# An antibody Fv against an Immunity protein 40 domain

The binder covers a surface made of a strand, one face of a helix and the loop that follows that helix. This surface belongs to an Immunity protein 40 domain-containing protein from Actinomycetes, and the sequence here may be just one domain of it. Every structure and every effect on binding described below comes from computation, not measurement.

Target sequence: MTVTDLSFLQPDLQSGARCDPNGEVSWPASQASAVIEALAGSGRLILGLDIRDYQSDGTFIEVPRWSYTGSDVQEACSIALAVLSHGDLPGEWVLVTW

Starting Fv: VH: EVQLVESGGGLIQPGGSLRLSCAASGLELRYYNMHWVRQAPGKGLEWVSVLGLKGKTNYADSVKGRFTISRNNSKNTLYLQMNSLRAEDTAIYYCARHFELAFDSWGQGTLVTVSS VL: DIQMTQSPSSVSASVGDRVTITCRASQGIEIYLAWYQQKPGKAPQLLIYAASMLQSGVPPRFSGSGSGTDFTLTITSLQPEDFASYYCQQINKDLIATFGGGTKVEIK

Backbone model:
């Protein structure tokens, strides 16, 4: 089991996180923009976003949304926010990778 | 592995109707915003319509009221119902997947010719 | 609606040349700008999204720049396979898209 350090986030973003055993972390779509801004504000490079549609049996359908191939923290933040704001999301959870 | 295949084009008289289909494989359409784009012979690309994830639709002014975008999730197929066709609707019609703020996957298109 | 003005409409160039294509939006579109390549008889192919992000598999001789209203696609060493038409495109938050008029890059 991998435990991802979330201590740099405000308490509501820590408590909203869904942590998977492999270290992947998802947030409710309503919190995703705040998480993205906090990652960038702490100098963390966002590498991608996926949308998850968690099922009642604990499995999920994962819809790839975006992967960042650059190295600029602020550029990644700006694109990530734009990706989330274009239309409705195909699920209620956003996997953020950094 | 994503594949989009359009069909349903053909020759039709002005005022007629056609329904285009876009069969998808390698993705579930219900998870993506899907678009139709057309290109008149020798001309540039013209956006036609979008079907959003929760049934939200938008149309170019040139087709609004005449064209209807829809999908059948169980058949994984996108549709464009085209009514009251005009000569200026003559074009190759492409379907496209919206991904990463752009259209990353396109079909090869189906030709619609509207002439008397 | 947002209008996209693309220039030039055509350019004649030789293999190895640097080609620059510009696109202007009628109002600010932040980074929501894509570039497509289309070869004769083929569907368009995505080159660049978000103004500057290269799509997977696109050669590094392609680059995009700009934000707001003025955008540029650059090919730094034109290859035989790059003779094609190029289109810019914006898409807004309501998912309404507009294409530029296109630029045909031809062999000199």
């Amino acid at each position: 089991m991998t435990v991802t350090d979330l201590s740099f986030l405000q308490p509501d973003l820590q408590s909203g996180a869904r942590c998977d055993p492999n270290g992947e972390v998802s947030w409710p779509a309503s919190q995703a923009s705040a998480v993205i801004e906090a990652l960038a504000g702490s100098g963390r490079l966002i590498l991608g976003l996926d949308i998850r549609d968690y099922q009642s049996d604990g499995t999920f359908i994962e819809v790839p949304r975006w992967s960042y191939t650059g190295s600029d923290v602020q550029e990644a933040c700006s694109i990530a926010l734009a990706v989330l704001s274009h239309g409705d999301l195909p699920g209620e959870w956003v996997l953020v990778t950094w | 592995e994503v594949q989009l295949v359009e069909s349903g084009g053909g020759l039709i008289q002005p005022g007629g109707s056609l329904r285009l289909s876009c069969a998808a494989s390698g993705l579930e359409l219900r998870y993506y915003n899907m678009h139709w784009v057309r290109q008149a012979p020798g001309k540039g690309l013209e956006w036609v319509s979008v079907l959003g994830l929760k049934g939200k639709t938008n149309y170019a002014d040139s087709v609004k009221g005449r064209f209807t975008i829809s999908r059948n999730n169980s058949k994984n197929t996108l549709y464009l119902q085209m009514n009251s066709l005009r000569a200026e609707d003559t074009a190759i019609y492409y379907c496209a997947r919206h991904f990463e703020l752009a259209f990353d996957s396109w079909g090869q298109g189906t030709l619609v010719t509207v002439s008397s | 609606d947002i209008q996209m003005t693309q220039s030039p409409s055509s350019v004649s160039a030789s293999v190895g040349d640097r080609v620059t294509i510009t696109c202007r939006a009628s109002q600010g579109i932040e980074i929501y700008l894509a570039w497509y390549q289309q070869k004769p008889g083929k569907a368009p192919q995505l080159l660049i999204y978000a103004a500057s992000m290269l799509q997977s598999g696109v050669p590094p001789r392609f680059s995009g720049s700009g934000s707001g209203t003025d955008f540029t696609l650059t090919i730094t060493s034109l290859q035989p396979e790059d003779f094609a038409s190029y289109y810019c495109q914006q898409i807004n938050k309501d998912l309404i898209a507009t294409f530029g008029g296109g630029t045909k890059v031809e062999i000199k």

Residues are numbered sequentially along each chain, not by an antibody scheme. Binder residues carry the label VH or VL.

In the starting model, VH reaches the target's strand, from I61 to W66, and its loop at D88, L89 and P90. VL lies along the target's helix, from E75 to S85, and also meets target W66, Y68, H86 and G87. Each design is made from the best one so far, called the template, and compared with it.

## The end of the helix

With VH L101->K + VL N92->D, computed binding goes down sharply. VH L101, in CDR-H3, originally rests against target A82, V83 and H86, while VL N92, in CDR-L3, only grazes target H86. The new design has no reliable modelled pose, so its contacts cannot be read. A charge on that largely nonpolar patch is a plausible cause, but this pair does not separate the two substitutions.

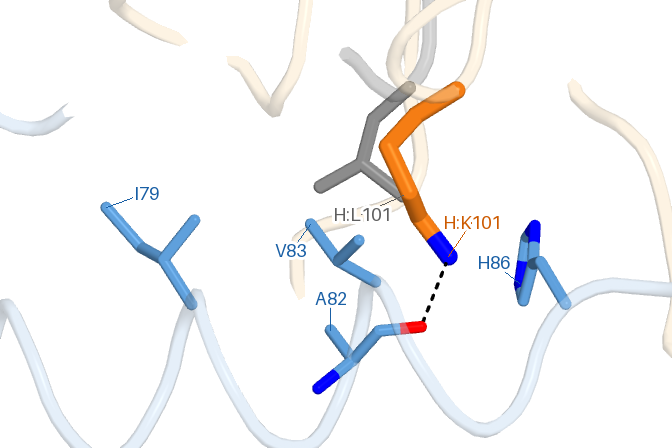
VH L101->K near target I79, A82, V83 and H86, with the old side chain gray, the new one orange and target residues blue. In every panel, a dashed line is a polar contact in that particular model; only those that persist from model to model count as bonds in the text.

VL N92->S leaves computed binding about the same. Serine brushes target H86 as lightly as asparagine does, which suggests that this position contributes little. The template keeps asparagine.

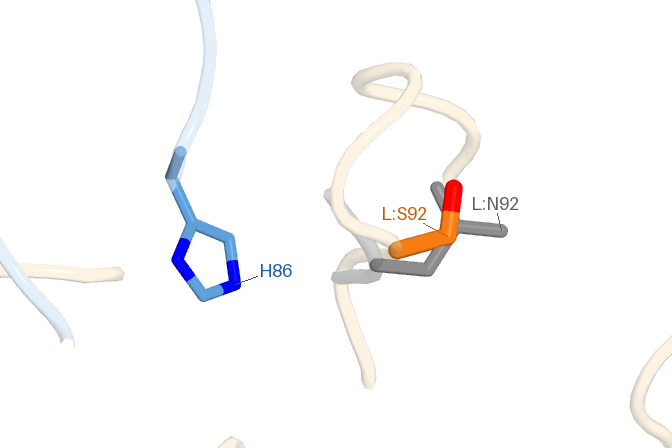
VL N92->S beside target H86.

When VH L101->D is made alone, computed binding goes down steeply. Again no pose can be trusted, and this time a single substitution is responsible. Leucine can cover target A82, V83 and H86 with hydrocarbon, whereas aspartate is shorter and costly to strip of water. The patch probably offers too little to repay burying a charge. The starting Fv remains the template.

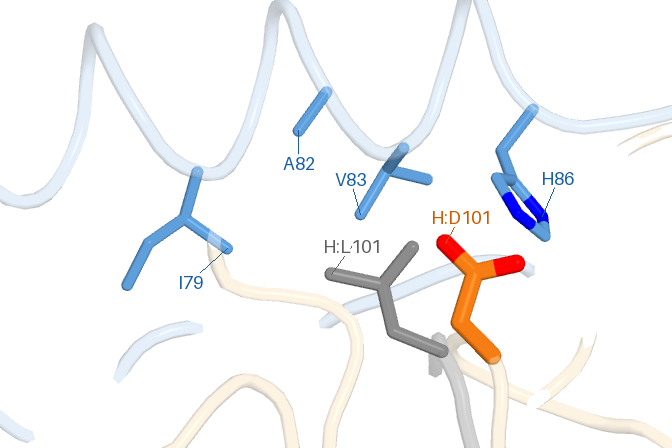
VH L101->D with target I79, A82, V83 and H86.

## The D88 loop and the neighbouring strand

VH L53->V + VH F99->Q makes computed binding go up by a large margin. In CDR-H2, valine keeps leucine's contacts with target D88, L89 and P90. In CDR-H3, phenylalanine lies against target P64 and R65; glutamine stays against R65 and hydrogen-bonds to the backbone of P64. An amide suits exposed backbone, which an aromatic ring can only cover. That bond may explain the gain, although neither substitution is tested alone. Both enter the template.

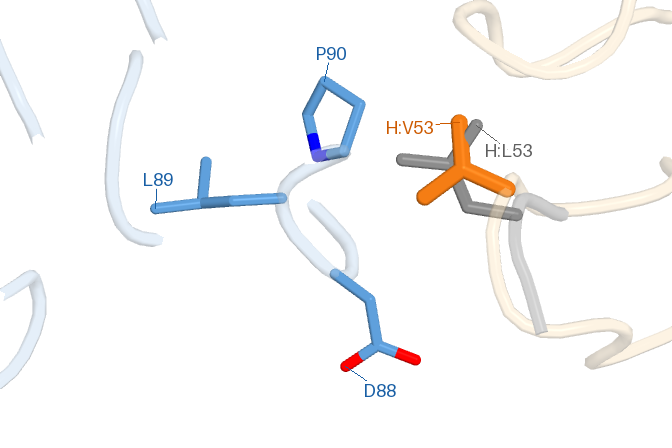
VH L53->V with target D88, L89 and P90.

Computed binding goes up with VH N33->D + VH G52->K. VH N33, in CDR-H1, only skims target R65, H86 and D88, and VH G52, in CDR-H2, has no lasting contact. Now the aspartate hydrogen-bonds to the backbone of target D88, and the lysine lies against that residue. The backbones of VH V53 and VH K54 also gain hydrogen bonds to it.

The new aspartate does put a negative charge near the negative target D88, which the lysine may help offset. The credit belongs to the pair, and both are carried forward.

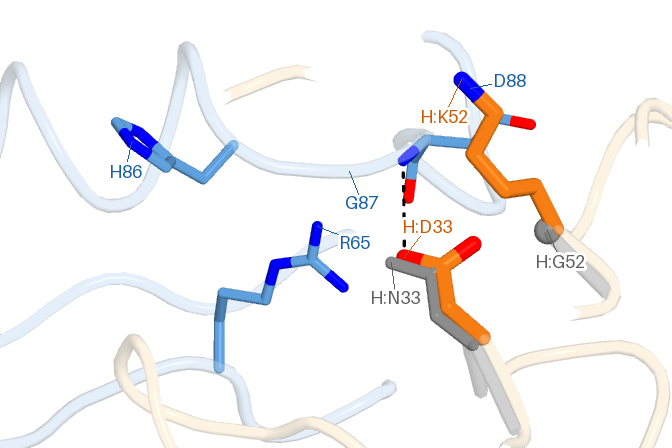
VH N33->D + VH G52->K with target R65, H86, G87 and D88.

## CDR-L3 beside H86 and G87

After VL L95->I, computed binding goes down. Isoleucine touches target H86 and G87 just as leucine does, so the contacts do not explain the loss. Branching closer to the backbone might alter the fit, but that is only a guess.

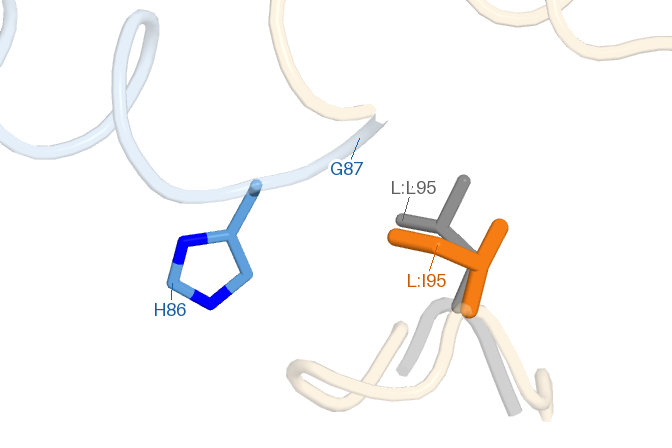
VL L95->I beside target H86 and G87.

Computed binding also goes down for VL L95->G. With the side chain gone, this position no longer holds target H86 and G87, and a contact gained between VL K93 and target S85 does not make up the difference. Lost nonpolar contact and a more flexible loop could both contribute. Leucine stays in the template.

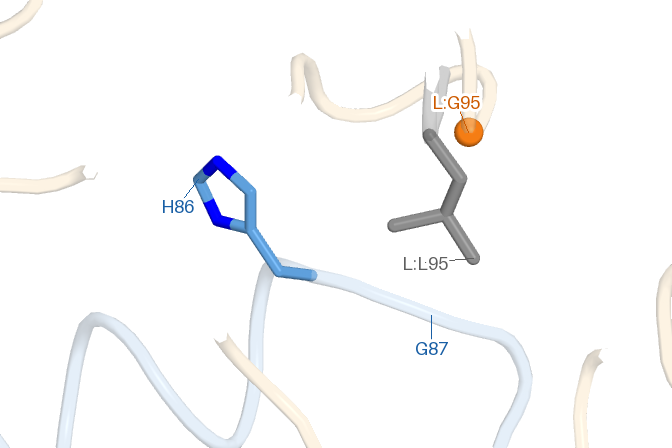
VL L95->G with target H86 and G87.

On its own, VL N92->D produces no clear change in computed binding, and it is not kept. Aspartate, like asparagine, merely grazes target H86. Although the template has since changed, this points to the lysine at VH 101 as the likely problem in the earlier design that combined them.

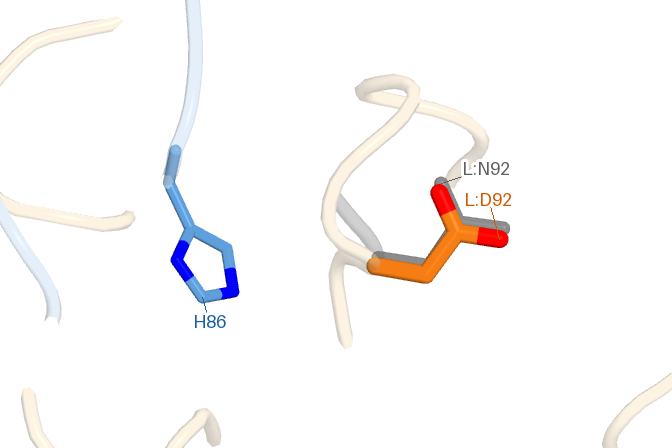
VL N92->D beside target H86.

## Across the strand and helix

For VH R30->W + VH Y32->E, both in CDR-H1, computed binding goes down a long way. Tryptophan loses arginine's faint touch on target I61. Glutamate gives up tyrosine's contact with target V63 and forms a salt bridge with target R65. Elsewhere, VH Y31 gains a hydrogen bond to target D53 and VH K54 one to the backbone of target L89, but VH D33 and VH K52 lose their hold on target D88.

The new polar contacts seem a poor trade for the aromatic cover on the strand and the grip on the loop. The template is unchanged.

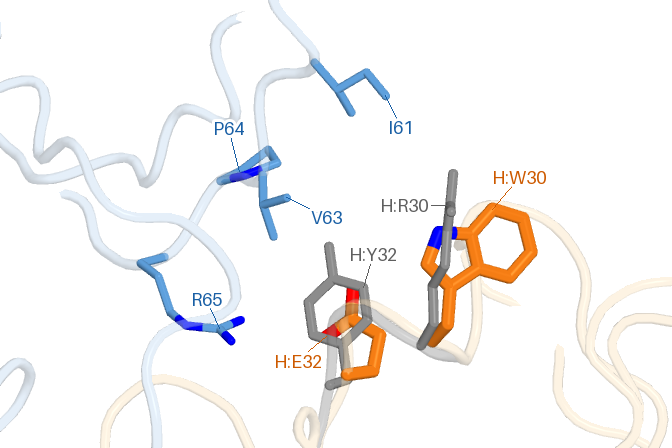
VH R30->W + VH Y32->E with target I61, V63, P64 and R65.

Computed binding holds about level with VH L101->M + VL N92->G. Methionine keeps leucine's contacts with target A82 and H86, though not V83, and glycine remains at the fringe of target H86. The result fits the idea that VH 101 needs nonpolar character more than one exact shape. Neither substitution is adopted.

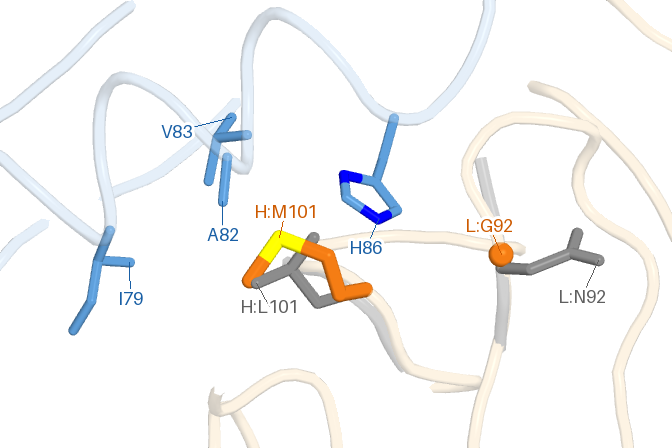
VH L101->M + VL N92->G with target I79, A82, V83 and H86.

VL M53->I, in CDR-L2, makes little difference to computed binding. Methionine lies against target Y68 and I79, whereas the shorter isoleucine only skims those residues and target T69 and E75. Meanwhile VL Y32 trades its contact with target H86 for a hydrogen bond to the backbone of target S78. These shifts may offset each other, or close contact here may matter little. Methionine remains.

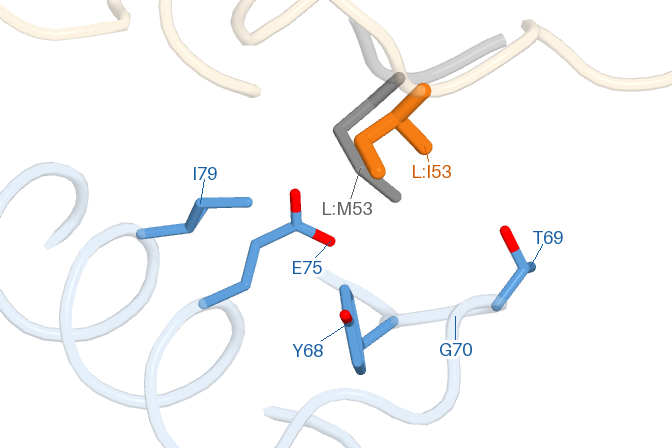
VL M53->I among target Y68, T69, G70, E75 and I79.

With VH E100->H + VL Y49->L, computed binding goes down. Histidine in CDR-H3 keeps glutamate's contact with target W66. The framework residue VL Y49 lies against target W66 and hydrogen-bonds to both it and the backbone of target S67; leucine, shorter and without a hydroxyl, does none of this.

Several neighbours shift too, with VH Q99 leaving target R65 and VL M53 leaving target I79. The loss therefore cannot be assigned to the tyrosine alone, and the pair is set aside.

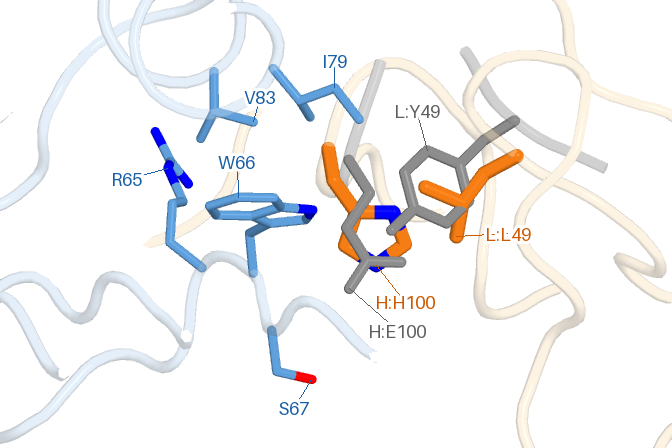
VH E100->H + VL Y49->L with target R65, W66, S67, I79 and V83.

VL Y32->V makes computed binding go up. Tyrosine at this CDR-L1 position touches target A82 and H86, while valine touches only H86. Elsewhere, VL S52 regains a hydrogen bond to target E75 that it has in the starting model, and VL K93 settles against target S85. A smaller side chain may let VL sit more comfortably along the helix. Valine joins the template.

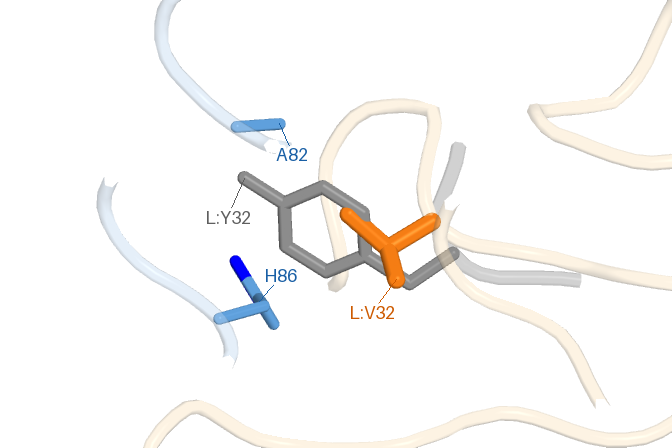
VL Y32->V beside target A82 and H86.

Computed binding goes down when VH L101->Q is introduced, so leucine stays. Glutamine reaches the same target residues, A82, V83 and H86. VH H98 gains a hydrogen bond to the backbone of target H86, and VL Y49 loses its bond to the backbone of target S67.

The series at VH 101 now suggests a chemical order. Nonpolar leucine and methionine fit, a neutral amide is less welcome, and the designs with a charge there fare worst.

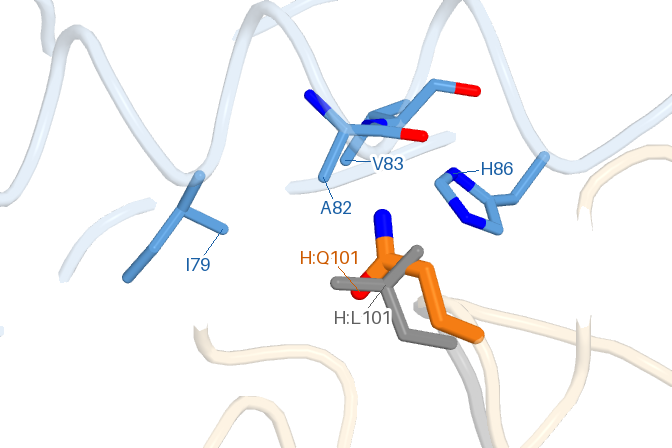
VH L101->Q with target I79, A82, V83 and H86.

## W66, E75 and the rim of the site

VH E100->K + VL S52->P leaves computed binding essentially unchanged. Lysine only brushes target R65, W66 and V83, in place of glutamate's firmer contact with W66. Proline in CDR-L2 cannot make serine's hydrogen bond to target E75, and VL Y49 loses its contacts with target W66 and S67. The contacts do not explain why this costs so little, but the result warns against treating any of them as essential. The template stays as it is.

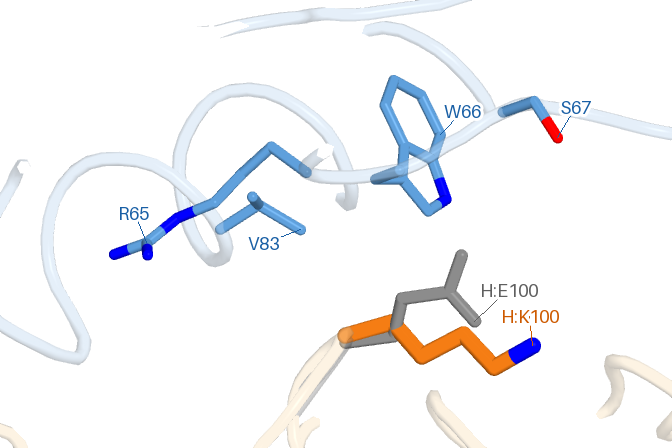
VH E100->K with target R65, W66, S67 and V83.

Under VH E100->F + VL A50->Y, computed binding goes down heavily. Phenylalanine adds target R65 to glutamate's contact with W66. In CDR-L2, alanine touches only target I79, while tyrosine also reaches target W66 and V83. At the same time, VL Y49 loses target W66 and VH Q99 no longer lies against target R65. Two new rings around the same tryptophan may crowd the interface, though the share of each is unknown. Neither is kept.

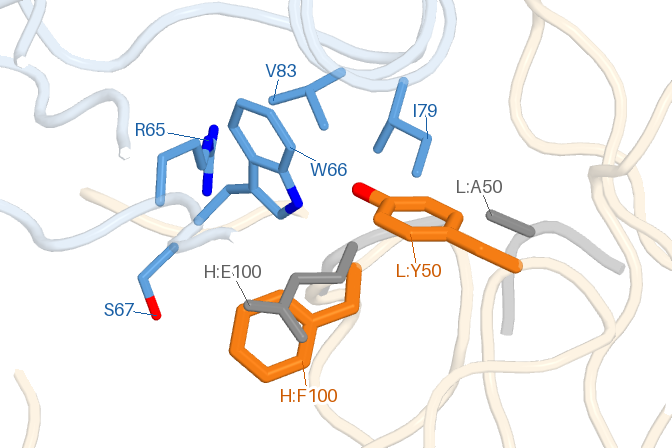
VH E100->F + VL A50->Y with target R65, W66, S67, I79 and V83.

VH K52->Q + VL M53->R makes computed binding go down. Arginine keeps methionine's contacts with target Y68 and I79, and adds a hydrogen bond to target T69 and a salt bridge with target E75. Glutamine replaces lysine's contact with target D88 by a hydrogen bond to its backbone.

VH D33, however, loses its own bond to that backbone and pairs with target R65, while VH Y31 leaves target P90. Disturbing the arrangement around the loop may outweigh the gains at the rim, but the two substitutions are not separated. The template keeps lysine and methionine.

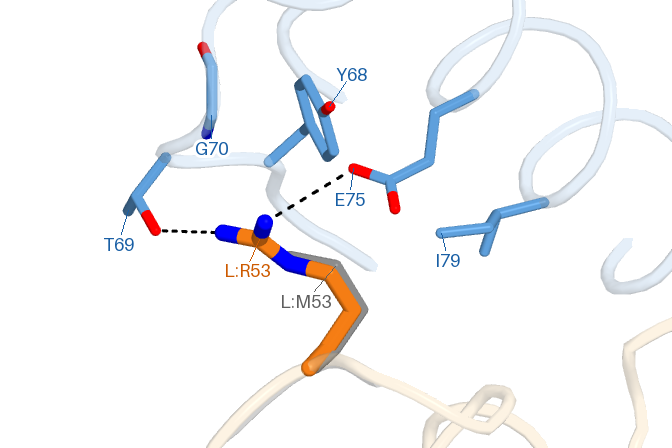
VL M53->R among target Y68, T69, G70, E75 and I79.

With VL N92->Y + VL L95->I, computed binding is about the same. Tyrosine, like asparagine, only grazes target H86, and isoleucine lacks leucine's steady contact with target H86 and G87. VH K52 gains a salt bridge with target D88, VH D33 meets target G87 and VH H98 meets target H86, while VL S52 and VL K93 lose contacts.

The gains in VH may balance the losses in VL. Since isoleucine alone lowers computed binding on an earlier template, its effect appears to depend on context. The pair is not adopted.

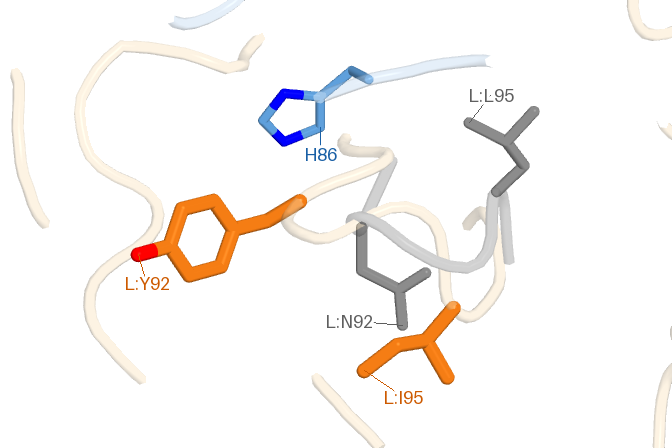
VL N92->Y + VL L95->I beside target H86, with the old binder laid onto the new pose.

## What this target wants

The best design overall carries VH N33->D + VH G52->K + VH L53->V + VH F99->Q + VL Y32->V. Its computed binding is far above that of the starting Fv, and its interface is modelled with confidence.

Final Fv: VH: EVQLVESGGGLIQPGGSLRLSCAASGLELRYYDMHWVRQAPGKGLEWVSVLKVKGKTNYADSVKGRFTISRNNSKNTLYLQMNSLRAEDTAIYYCARHQELAFDSWGQGTLVTVSS VL: DIQMTQSPSSVSASVGDRVTITCRASQGIEIVLAWYQQKPGKAPQLLIYAASMLQSGVPPRFSGSGSGTDFTLTITSLQPEDFASYYCQQINKDLIATFGGGTKVEIK

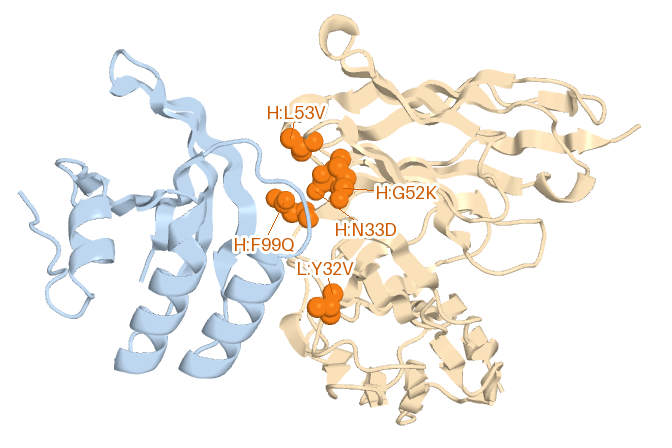
The whole final complex, with the target pale blue, the binder pale orange and the side chains that differ from the start as orange spheres.

On the helix, the predictions favor a nonpolar side chain at VH 101, against target A82, V83 and H86, and a compact valine over tyrosine at VL 32. Leucine is the safest choice at VL 95, beside target H86 and G87. VL 92 accepts a wide range of side chains.

At the loop, they favor VH D33 and VH K52 together, with the backbones of VH V53 and VH K54 hydrogen-bonded to target D88. Along the strand, the favored design keeps VH Y31 and VH Y32 over target V63 and offers the amide of VH Q99 to the backbone of target P64. The evidence for these VH positions comes from paired substitutions.

The predictions argue against a charged or amide side chain at VH 101, and against adding aromatic rings at VH 100 and VL 50 together. They also give no reason to pursue a new salt bridge with target R65 or E75 if it comes with a disturbed hold on target D88.